Scientist: What is the target?

Colleague: It is NusB, a bacterial transcription antitermination protein, from an unclassified Spiroplasma. The site is a mostly helical surface that mixes aromatic and aliphatic side chains with polar and charged ones.

Scientist: The target sequence is: MKNRRETRDKFIQIIYRFFLLSKTQIESIQEVLDGFQVSLDENESKILISLIENIYSYIEKIKPKLDLKWSWERISPIHKSILICGVHEIIEIKNIKAVVIDASLDLSRVYAPSIDPKFLNPILDSF

The starting design, a 65-residue minibinder, is: QPTLAELEKRELDIMHQDFMKGLRIRQLEAQGPTGARLRAIKKLNKEIKVLMKQAAKVDAAIAAQ

This is the structural model for those sequences.
Amino acid sequence: MKNRRETRDKFIQIIYRFFLLSKTQIESIQEVLDGFQVSLDENESKILISLIENIYSYIEKIKPKLDLKWSWERISPIHKSILICGVHEIIEIKNIKAVVIDASLDLSRVYAPSIDPKFLNPILDSF
Amino acid sequence: QPTLAELEKRELDIMHQDFMKGLRIRQLEAQGPTGARLRAIKKLNKEIKVLMKQAAKVDAAIAAQ
Repeated sequence: MKNRRETRDKFIQIIYRFFLLSKTQIESIQEVLDGFQVSLDENESKILISLIENIYSYIEKIKPKLDLKWSWERISPIHKSILICGVHEIIEIKNIKAVVIDASLDLSRVYAPSIDPKFLNPILDSF
Repeated sequence: QPTLAELEKRELDIMHQDFMKGLRIRQLEAQGPTGARLRAIKKLNKEIKVLMKQAAKVDAAIAAQ
């Protein structure tokens, strides 16, 4: 049985690479199609490809939600990935906001333990 | 004395190491518990604690700029 935690881990990895390595949308979609480093079923692949196709729209939705202290450029690649995936879950998948926020904080504790994830909460809560 | 650019590069390197170790922990957990895998996870968590201390020093150095 596929588990939502595992799906989030896979999505996070692909979107993290997009920001870390400054990939184009086409390059990242090709990684999904090639099964590079992550194994996605057909439905997961379609969802992630759609996310990547709209990634700049998600960035533009997040920017006005940032605290005056933050700019998009100062957010680490892993937190950019967590925010993008989280916003997509809230507004497109329509998952319960509280569940998405808890999952996003957990992902940050696993993948970015050196950074306080507290700033993620108000951003995601604003959607 | 490191430059702001050097500090920011080190910060990104620490964050990438955090990610790779977190991913490895998740992979080991998915394989199920053995003595060896639990020891490997414990070692990775210890290494992450060291990275957290290094990140705090880099943050302090950036703030002092």

How do they meet?

Colleague: Mainly through the binder's first helix, with some help from its second. All the structures and binding effects here are computed, and none has been checked by experiment.

Scientist: What does p.Phe19Tyr + p.Arg26Trp + p.Met52Thr do to the binder?

Colleague: That variant is far less likely to bind than the start, by the model, and has no reliable pose. Originally, binder Phe19 lies against target Gln13, Tyr16, Ile78 and Tyr111, binder Arg26 forms a salt bridge with target Asp9, and binder Met52 rests on target Pro113 and Ser114. The added hydroxyl, lost charge or shorter side chain could each be responsible.

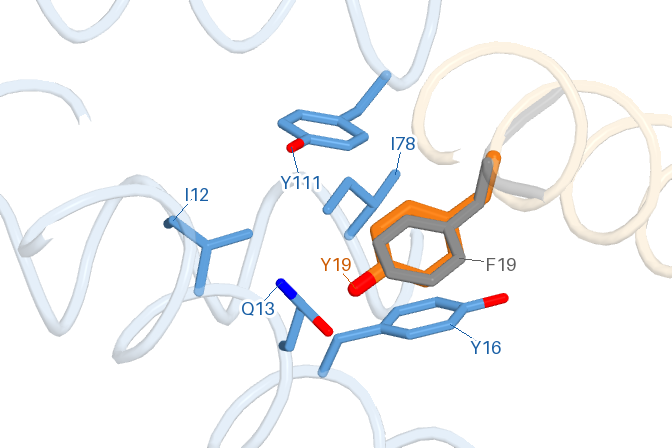
The change p.Phe19Tyr laid onto the earlier pose near target Ile12, Gln13, Tyr16, Ile78 and Tyr111, with the old side chain gray, the new one orange and target residues blue. In every panel, a dashed line is a polar contact in that particular model; some don't hold up in repeat predictions, and the text doesn't count them.

Scientist: And p.His16Glu alone?

Colleague: By the model, it is less likely to bind. Binder His16 hydrogen-bonds to target Tyr16 and packs against both that residue and Leu20. Glutamate keeps only the Leu20 contact, and a backbone hydrogen bond between binder Phe19 and target Tyr111 disappears. A ring may suit this surface better than a carboxylate.

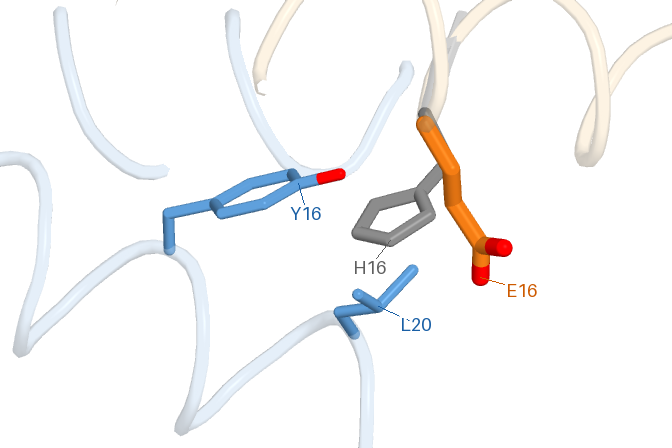
The change p.His16Glu beside target Tyr16 and Leu20.

Scientist: What about p.Ile14Met + p.Met52Ile?

Colleague: The model rates that pair less likely to bind. Binder position 14 loses a marginal touch on target Ser114, while Ile52 meets target Pro113 and Ser114 as methionine does. Such similar contacts don't explain the drop.

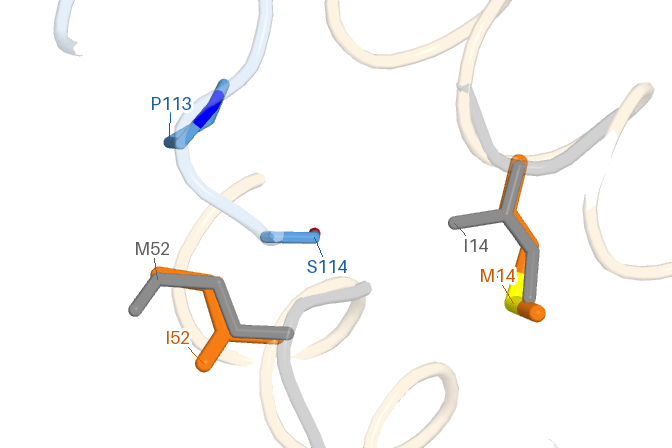
The changes p.Met52Ile and p.Ile14Met with target Pro113 and Ser114.

Scientist: How does p.Gly22Arg fare?

Colleague: It is more likely to bind, by the model, and becomes the best design so far. Binder Gly22, in the first helix, only grazes target Val110 and Tyr111, whereas arginine reaches across Tyr111 and Pro113. Its long side chain probably covers surface that glycine leaves bare. Other contacts rearrange: binder Leu12 and Met15 now meet target Leu20, binder His16 trades target Tyr16 for a hydrogen bond to Arg17, and binder Asp18 leaves target Pro113.

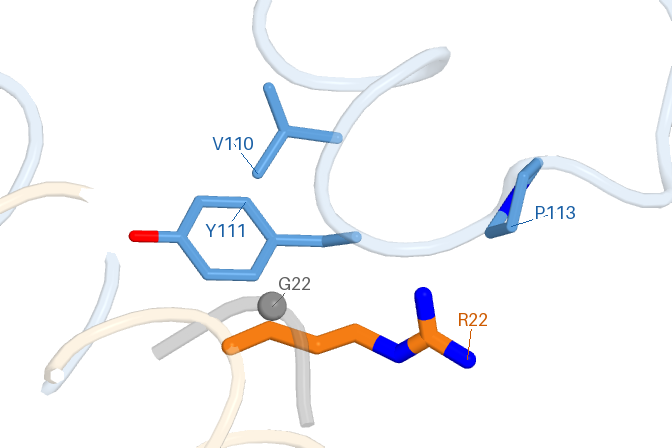
The change p.Gly22Arg beside target Val110, Tyr111 and Pro113.

Scientist: With Arg22 in place, what does its neighbor's change, p.Leu23Thr, do?

Colleague: It leaves the design far less likely to bind, with no dependable pose in the model. Binder Leu23 packs against target Asp9, Gln13 and Tyr111. Threonine is shorter, more polar and less comfortable in a helix, any of which might undermine that fit.

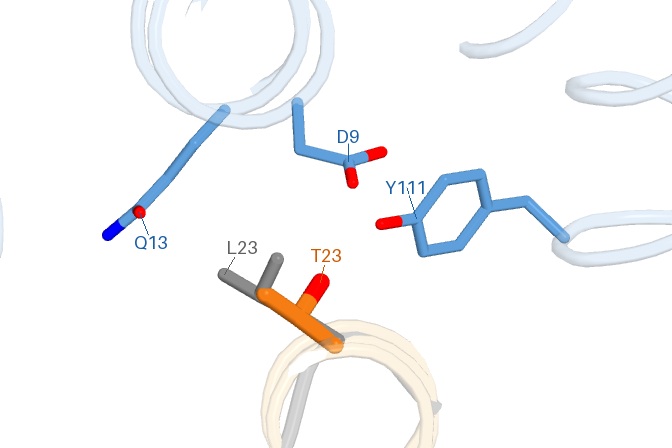
The change p.Leu23Thr laid onto the earlier pose near target Asp9, Gln13 and Tyr111.

Scientist: And p.Leu12Lys + p.Met15Asp + p.His16Tyr?

Colleague: This variant is more likely to bind, by the model, so all three changes carry forward. Where binder His16 engages just target Arg17, tyrosine packs against target Tyr16, Arg17, Leu20 and Gln37 and hydrogen-bonds to Gln13 and Gln37. Binder Lys12 keeps leucine's contact with target Leu20, Asp15 retains only a trace of methionine's, and binder Met20 and Leu23 lose touch with target Gln13. The tyrosine is a plausible source of the gain, but this variant doesn't isolate it.

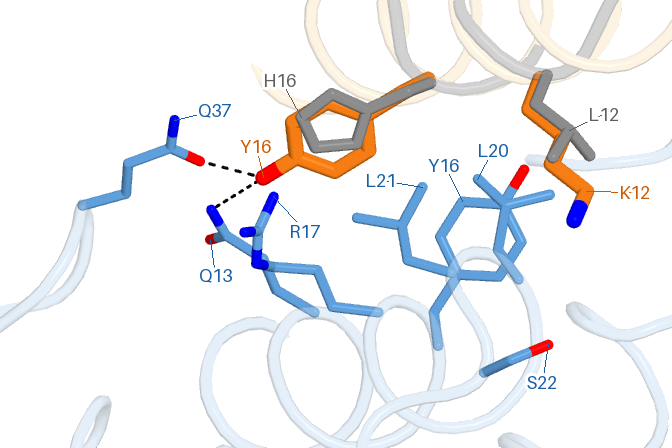
The changes p.His16Tyr and p.Leu12Lys with target Gln13, Tyr16, Arg17, Leu20, Leu21, Ser22 and Gln37.

Scientist: What comes of p.Phe19Leu + p.Arg26Lys?

Colleague: The model makes it far less likely to bind and cannot place it confidently. In the best design so far, binder Phe19 sits among target Ile12, Gln13, Tyr16, Ile78 and Tyr111. Binder Arg26 pairs with target Asp9 and lies along Val110 and Tyr111, despite the like charge of Arg5 nearby. Leucine stays hydrophobic and lysine stays positive, so shape may matter at one or both positions.

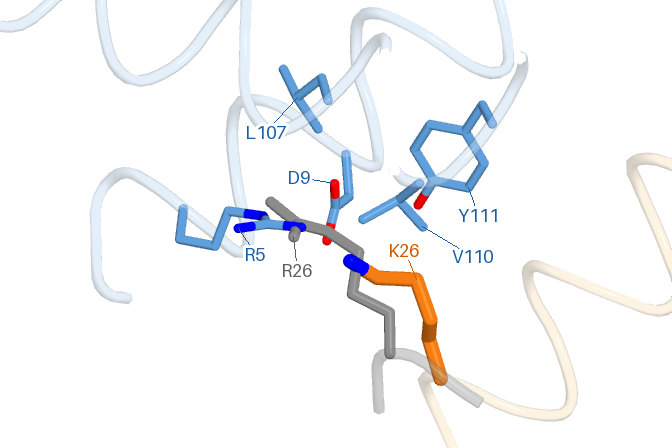
The change p.Arg26Lys among target Arg5, Asp9, Leu107, Val110 and Tyr111.

Scientist: Does p.Asn45Arg, in the second helix, matter?

Colleague: By the model, it is about as likely to bind as before. Neither side chain makes a lasting contact with the target, and the binder keeps Asn45.

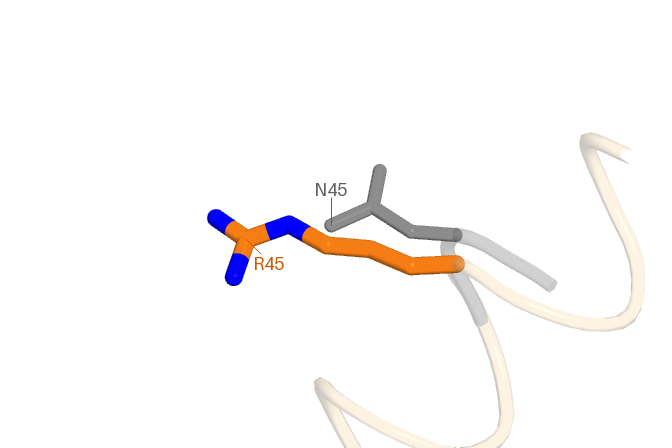
The change p.Asn45Arg, with no target residue close enough to draw.

Scientist: What about p.Phe19Glu by itself?

Colleague: That design is far less likely to bind, by the model, and lacks a trustworthy pose. The binder gives up a ring that nestles among the target's isoleucines and tyrosines. Burying a charge there is probably costly, on top of the lost packing.

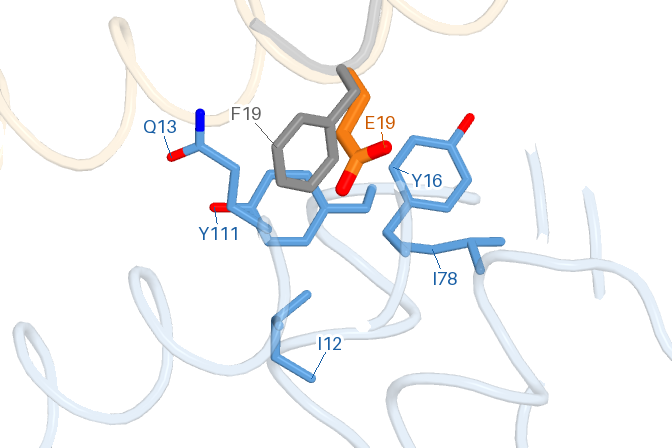
The change p.Phe19Glu laid onto the earlier pose near target Ile12, Gln13, Tyr16, Ile78 and Tyr111.

Scientist: And p.Tyr16Gln + p.Arg22Phe + p.Leu23Arg?

Colleague: Far less likely to bind is the model's verdict, again without a clear pose. The binder loses Tyr16's ring, Arg22's hydrogen bond to the backbone of target Val110, and Leu23's nonpolar fit against target Asp9 and Tyr111. Their separate costs can't be told apart.

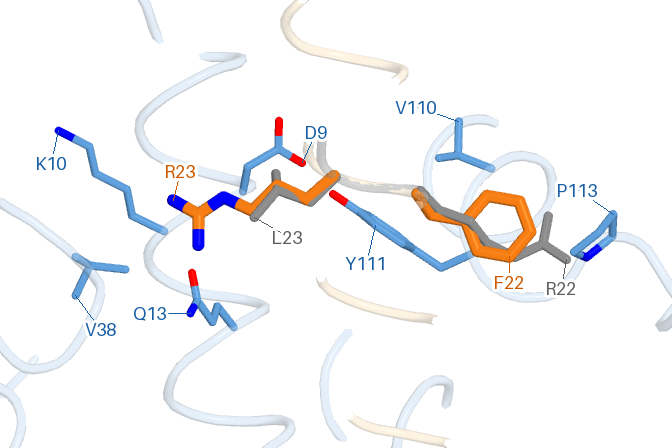
The changes p.Arg22Phe and p.Leu23Arg laid onto the earlier pose near target Asp9, Lys10, Gln13, Val38, Val110, Tyr111 and Pro113.

Scientist: How about p.Ile14Leu + p.Asp59Arg?

Colleague: The pair is more likely to bind, by the model, and joins the best design so far. Neither binder position, one in each helix, holds a contact with the target before or after, so contacts don't account for it. Leucine and arginine generally favor helices more than isoleucine and aspartate do, so a steadier fold is one possibility.

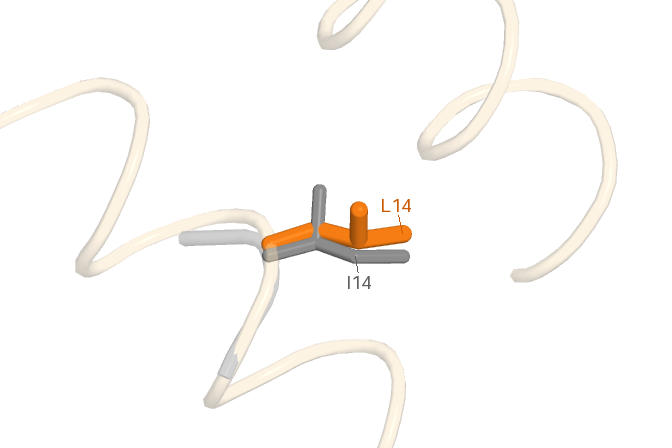
The change p.Ile14Leu, with no target residue close enough to draw.

Scientist: What does p.Tyr16Glu do to that design?

Colleague: It becomes less likely to bind, by the model. Binder Tyr16 now hydrogen-bonds to target Gln13, Arg17 and Gln37. Glutamate forms a salt bridge with Arg17 and still touches target Leu20, but gives up the rest of the ring's contacts. Binder Asp15 gains a backbone hydrogen bond to target Tyr16, and binder Met20 meets target Gln13, yet these gains apparently fall short of replacing the tyrosine.

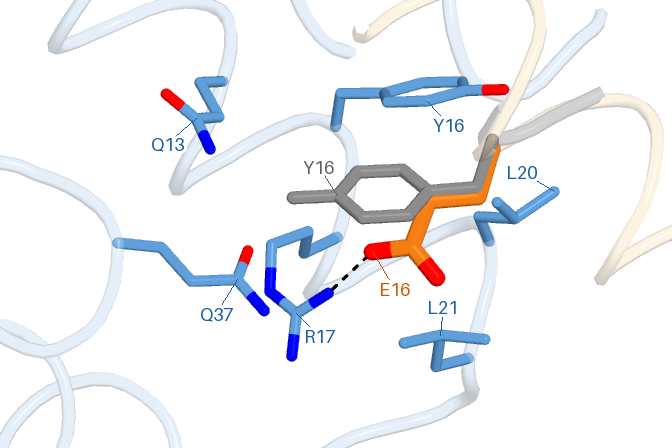
The change p.Tyr16Glu with target Gln13, Tyr16, Arg17, Leu20, Leu21 and Gln37.

Scientist: And p.Phe19Met + p.Leu23Gln?

Colleague: The model finds it far less likely to bind and settles on no firm pose. Binder Phe19 and Leu23, a helical turn apart, both press on target Tyr111. A flexible chain replacing the ring and an amide replacing leucine could each loosen that patch.

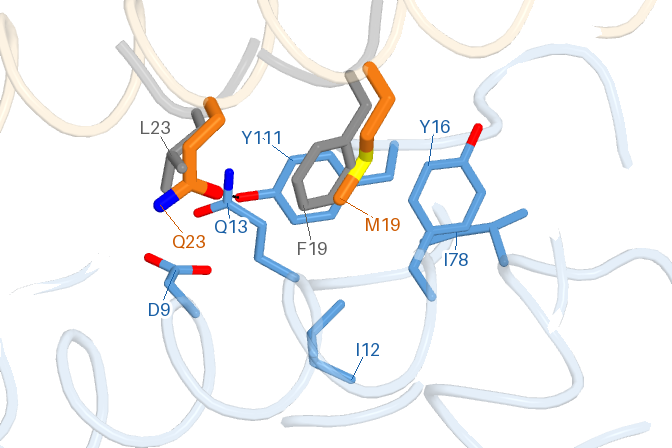
The changes p.Phe19Met and p.Leu23Gln with target Asp9, Ile12, Gln13, Tyr16, Ile78 and Tyr111.

Scientist: What about p.Phe19Tyr + p.Arg22Lys?

Colleague: It is far less likely to bind, by the model, and its placement is uncertain. The hollow around binder Phe19 may lack room for a hydroxyl, or lysine may not reproduce Arg22's hold on target Val110, Tyr111 and Pro113. Both variants with Tyr19 fare badly, but both carry other changes.

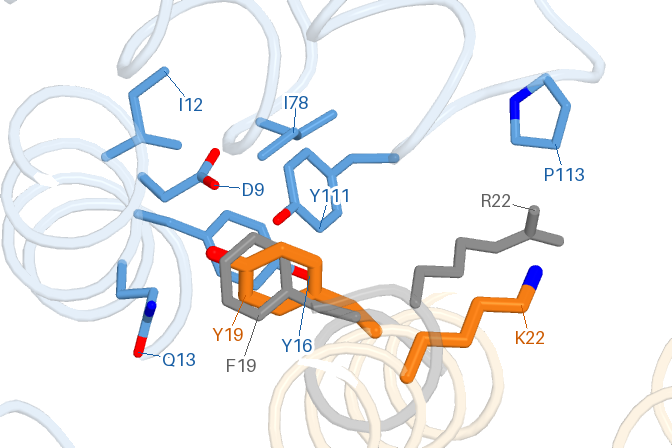
The changes p.Phe19Tyr and p.Arg22Lys with target Asp9, Ile12, Gln13, Tyr16, Ile78, Tyr111 and Pro113.

Scientist: How does p.Lys12Glu + p.Phe19Ile turn out?

Colleague: By the model, this design is far less likely to bind. Binder Ile19 reaches target Tyr16 and Ile78 but misses Ile12, Gln13 and Tyr111, suggesting it underfills the space. Binder Glu12 lets go of target Leu20, and binder Tyr16 loses its hydrogen bonds to target Gln13 and Gln37. New contacts elsewhere, including a hydrogen bond from binder Arg26 to target Tyr111, don't compensate.

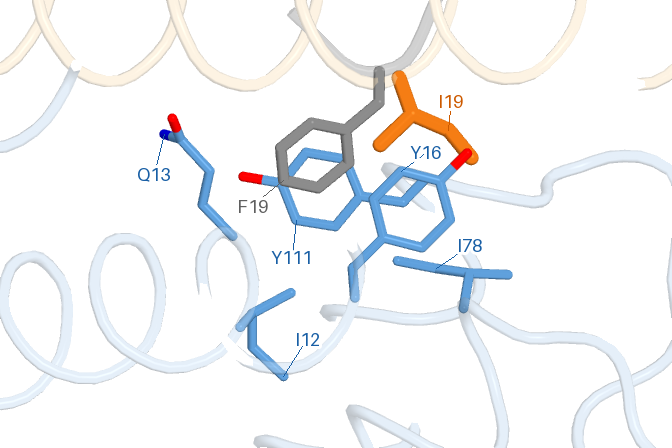
The change p.Phe19Ile among target Ile12, Gln13, Tyr16, Ile78 and Tyr111.

Scientist: And p.Asp18Ser + p.Phe19Gln + p.Arg22Ser?

Colleague: That makes the binder far less likely to bind, by the model, and shifts its pose. Binder Gln19 offers a hydrogen bond to target Tyr16 in place of the ring's packing. Neither serine holds on to the target, although Asp18 is only marginally involved to begin with. Binder Asp13 finds a salt bridge with target Arg17, but such polar contacts seem a poor exchange for the covered surface.

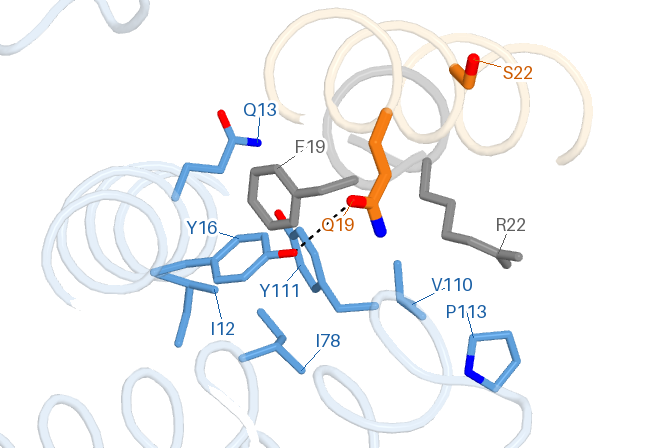
The changes p.Phe19Gln and p.Arg22Ser with target Ile12, Gln13, Tyr16, Ile78, Val110, Tyr111 and Pro113.

Scientist: What happens with p.Lys12Glu + p.Tyr16Glu?

Colleague: Together they are far less likely to bind, by the model. Binder Glu16 again trades most of tyrosine's contacts for a salt bridge with target Arg17. Binder Glu12 merely brushes target Leu20 and Leu21, and binder Arg22 stops packing on target Val110. The drop exceeds that of p.Tyr16Glu alone, which suggests that lysine suits position 12 better, perhaps because its longer hydrocarbon stem can rest on Leu20.

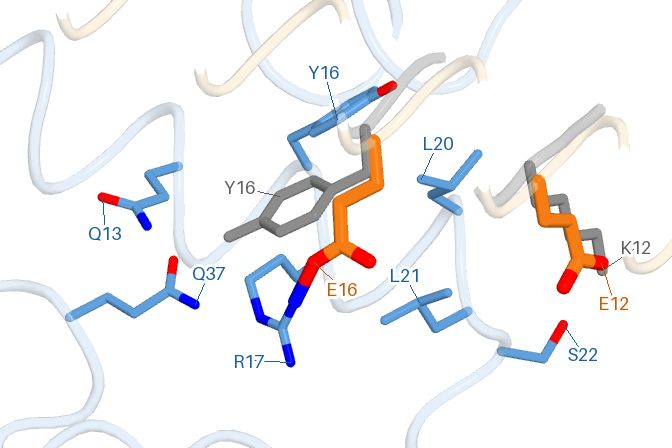
The changes p.Tyr16Glu and p.Lys12Glu with target Gln13, Tyr16, Arg17, Leu20, Leu21, Ser22 and Gln37.

Scientist: And p.Tyr16Phe?

Colleague: The model judges it less likely to bind. The binder's ring still packs against target Tyr16, Arg17 and Leu20, but the hydrogen bonds to Gln13, Arg17 and Gln37 vanish, along with the packing on Gln37. Since only the hydroxyl is removed, that group appears to contribute in its own right.

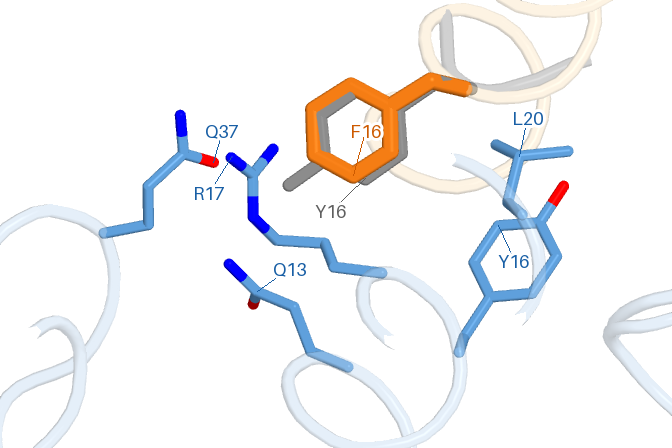
The change p.Tyr16Phe with target Gln13, Tyr16, Arg17, Leu20 and Gln37.

Scientist: Which design comes out best overall?

Colleague: The one carrying p.Leu12Lys + p.Ile14Leu + p.Met15Asp + p.His16Tyr + p.Gly22Arg + p.Asp59Arg. By the model, it is far more likely to bind than the start, and its interface is predicted with confidence. Its sequence is: QPTLAELEKREKDLDYQDFMKRLRIRQLEAQGPTGARLRAIKKLNKEIKVLMKQAAKVRAAIAAQ

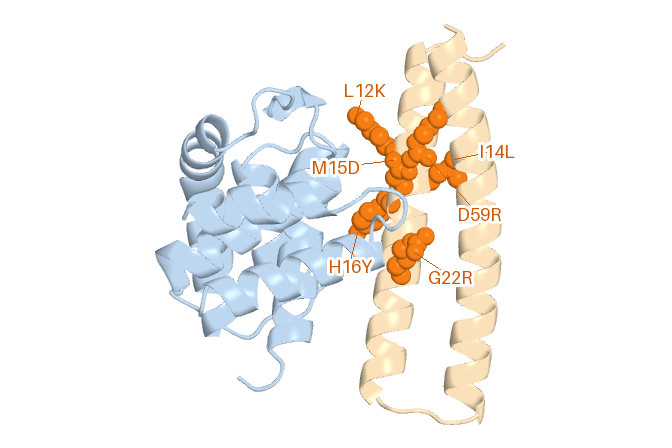
The whole final complex, with the target pale blue, the binder pale orange and side chains that differ from the start as orange spheres.

Scientist: So what does this target want from a binder?

Colleague: The predictions favor one helical face built around binder Phe19, which fills the hollow between target Ile12, Gln13, Tyr16, Ile78 and Tyr111. On one side, binder Tyr16 supplies a ring against target Tyr16, Arg17 and Leu20, plus hydrogen bonds to Gln13, Arg17 and Gln37, while binder Lys12 rests on target Leu20. On the other, they favor a long arginine at binder position 22 over target Val110, Tyr111 and Pro113, and leucine at 23 against target Asp9 and Tyr111. Binder Arg26 pairs with target Asp9, though it is never changed alone.

The predictions argue against glutamate at binder positions 12, 16 and 19, threonine at 23, and removing Tyr16's hydroxyl. Every variant that replaces Phe19 fares far worse, although only glutamate is tried in isolation. Even substitutions that keep charge or hydrophobicity deserve caution on this face, where the model seems to reward close fit over an extra salt bridge.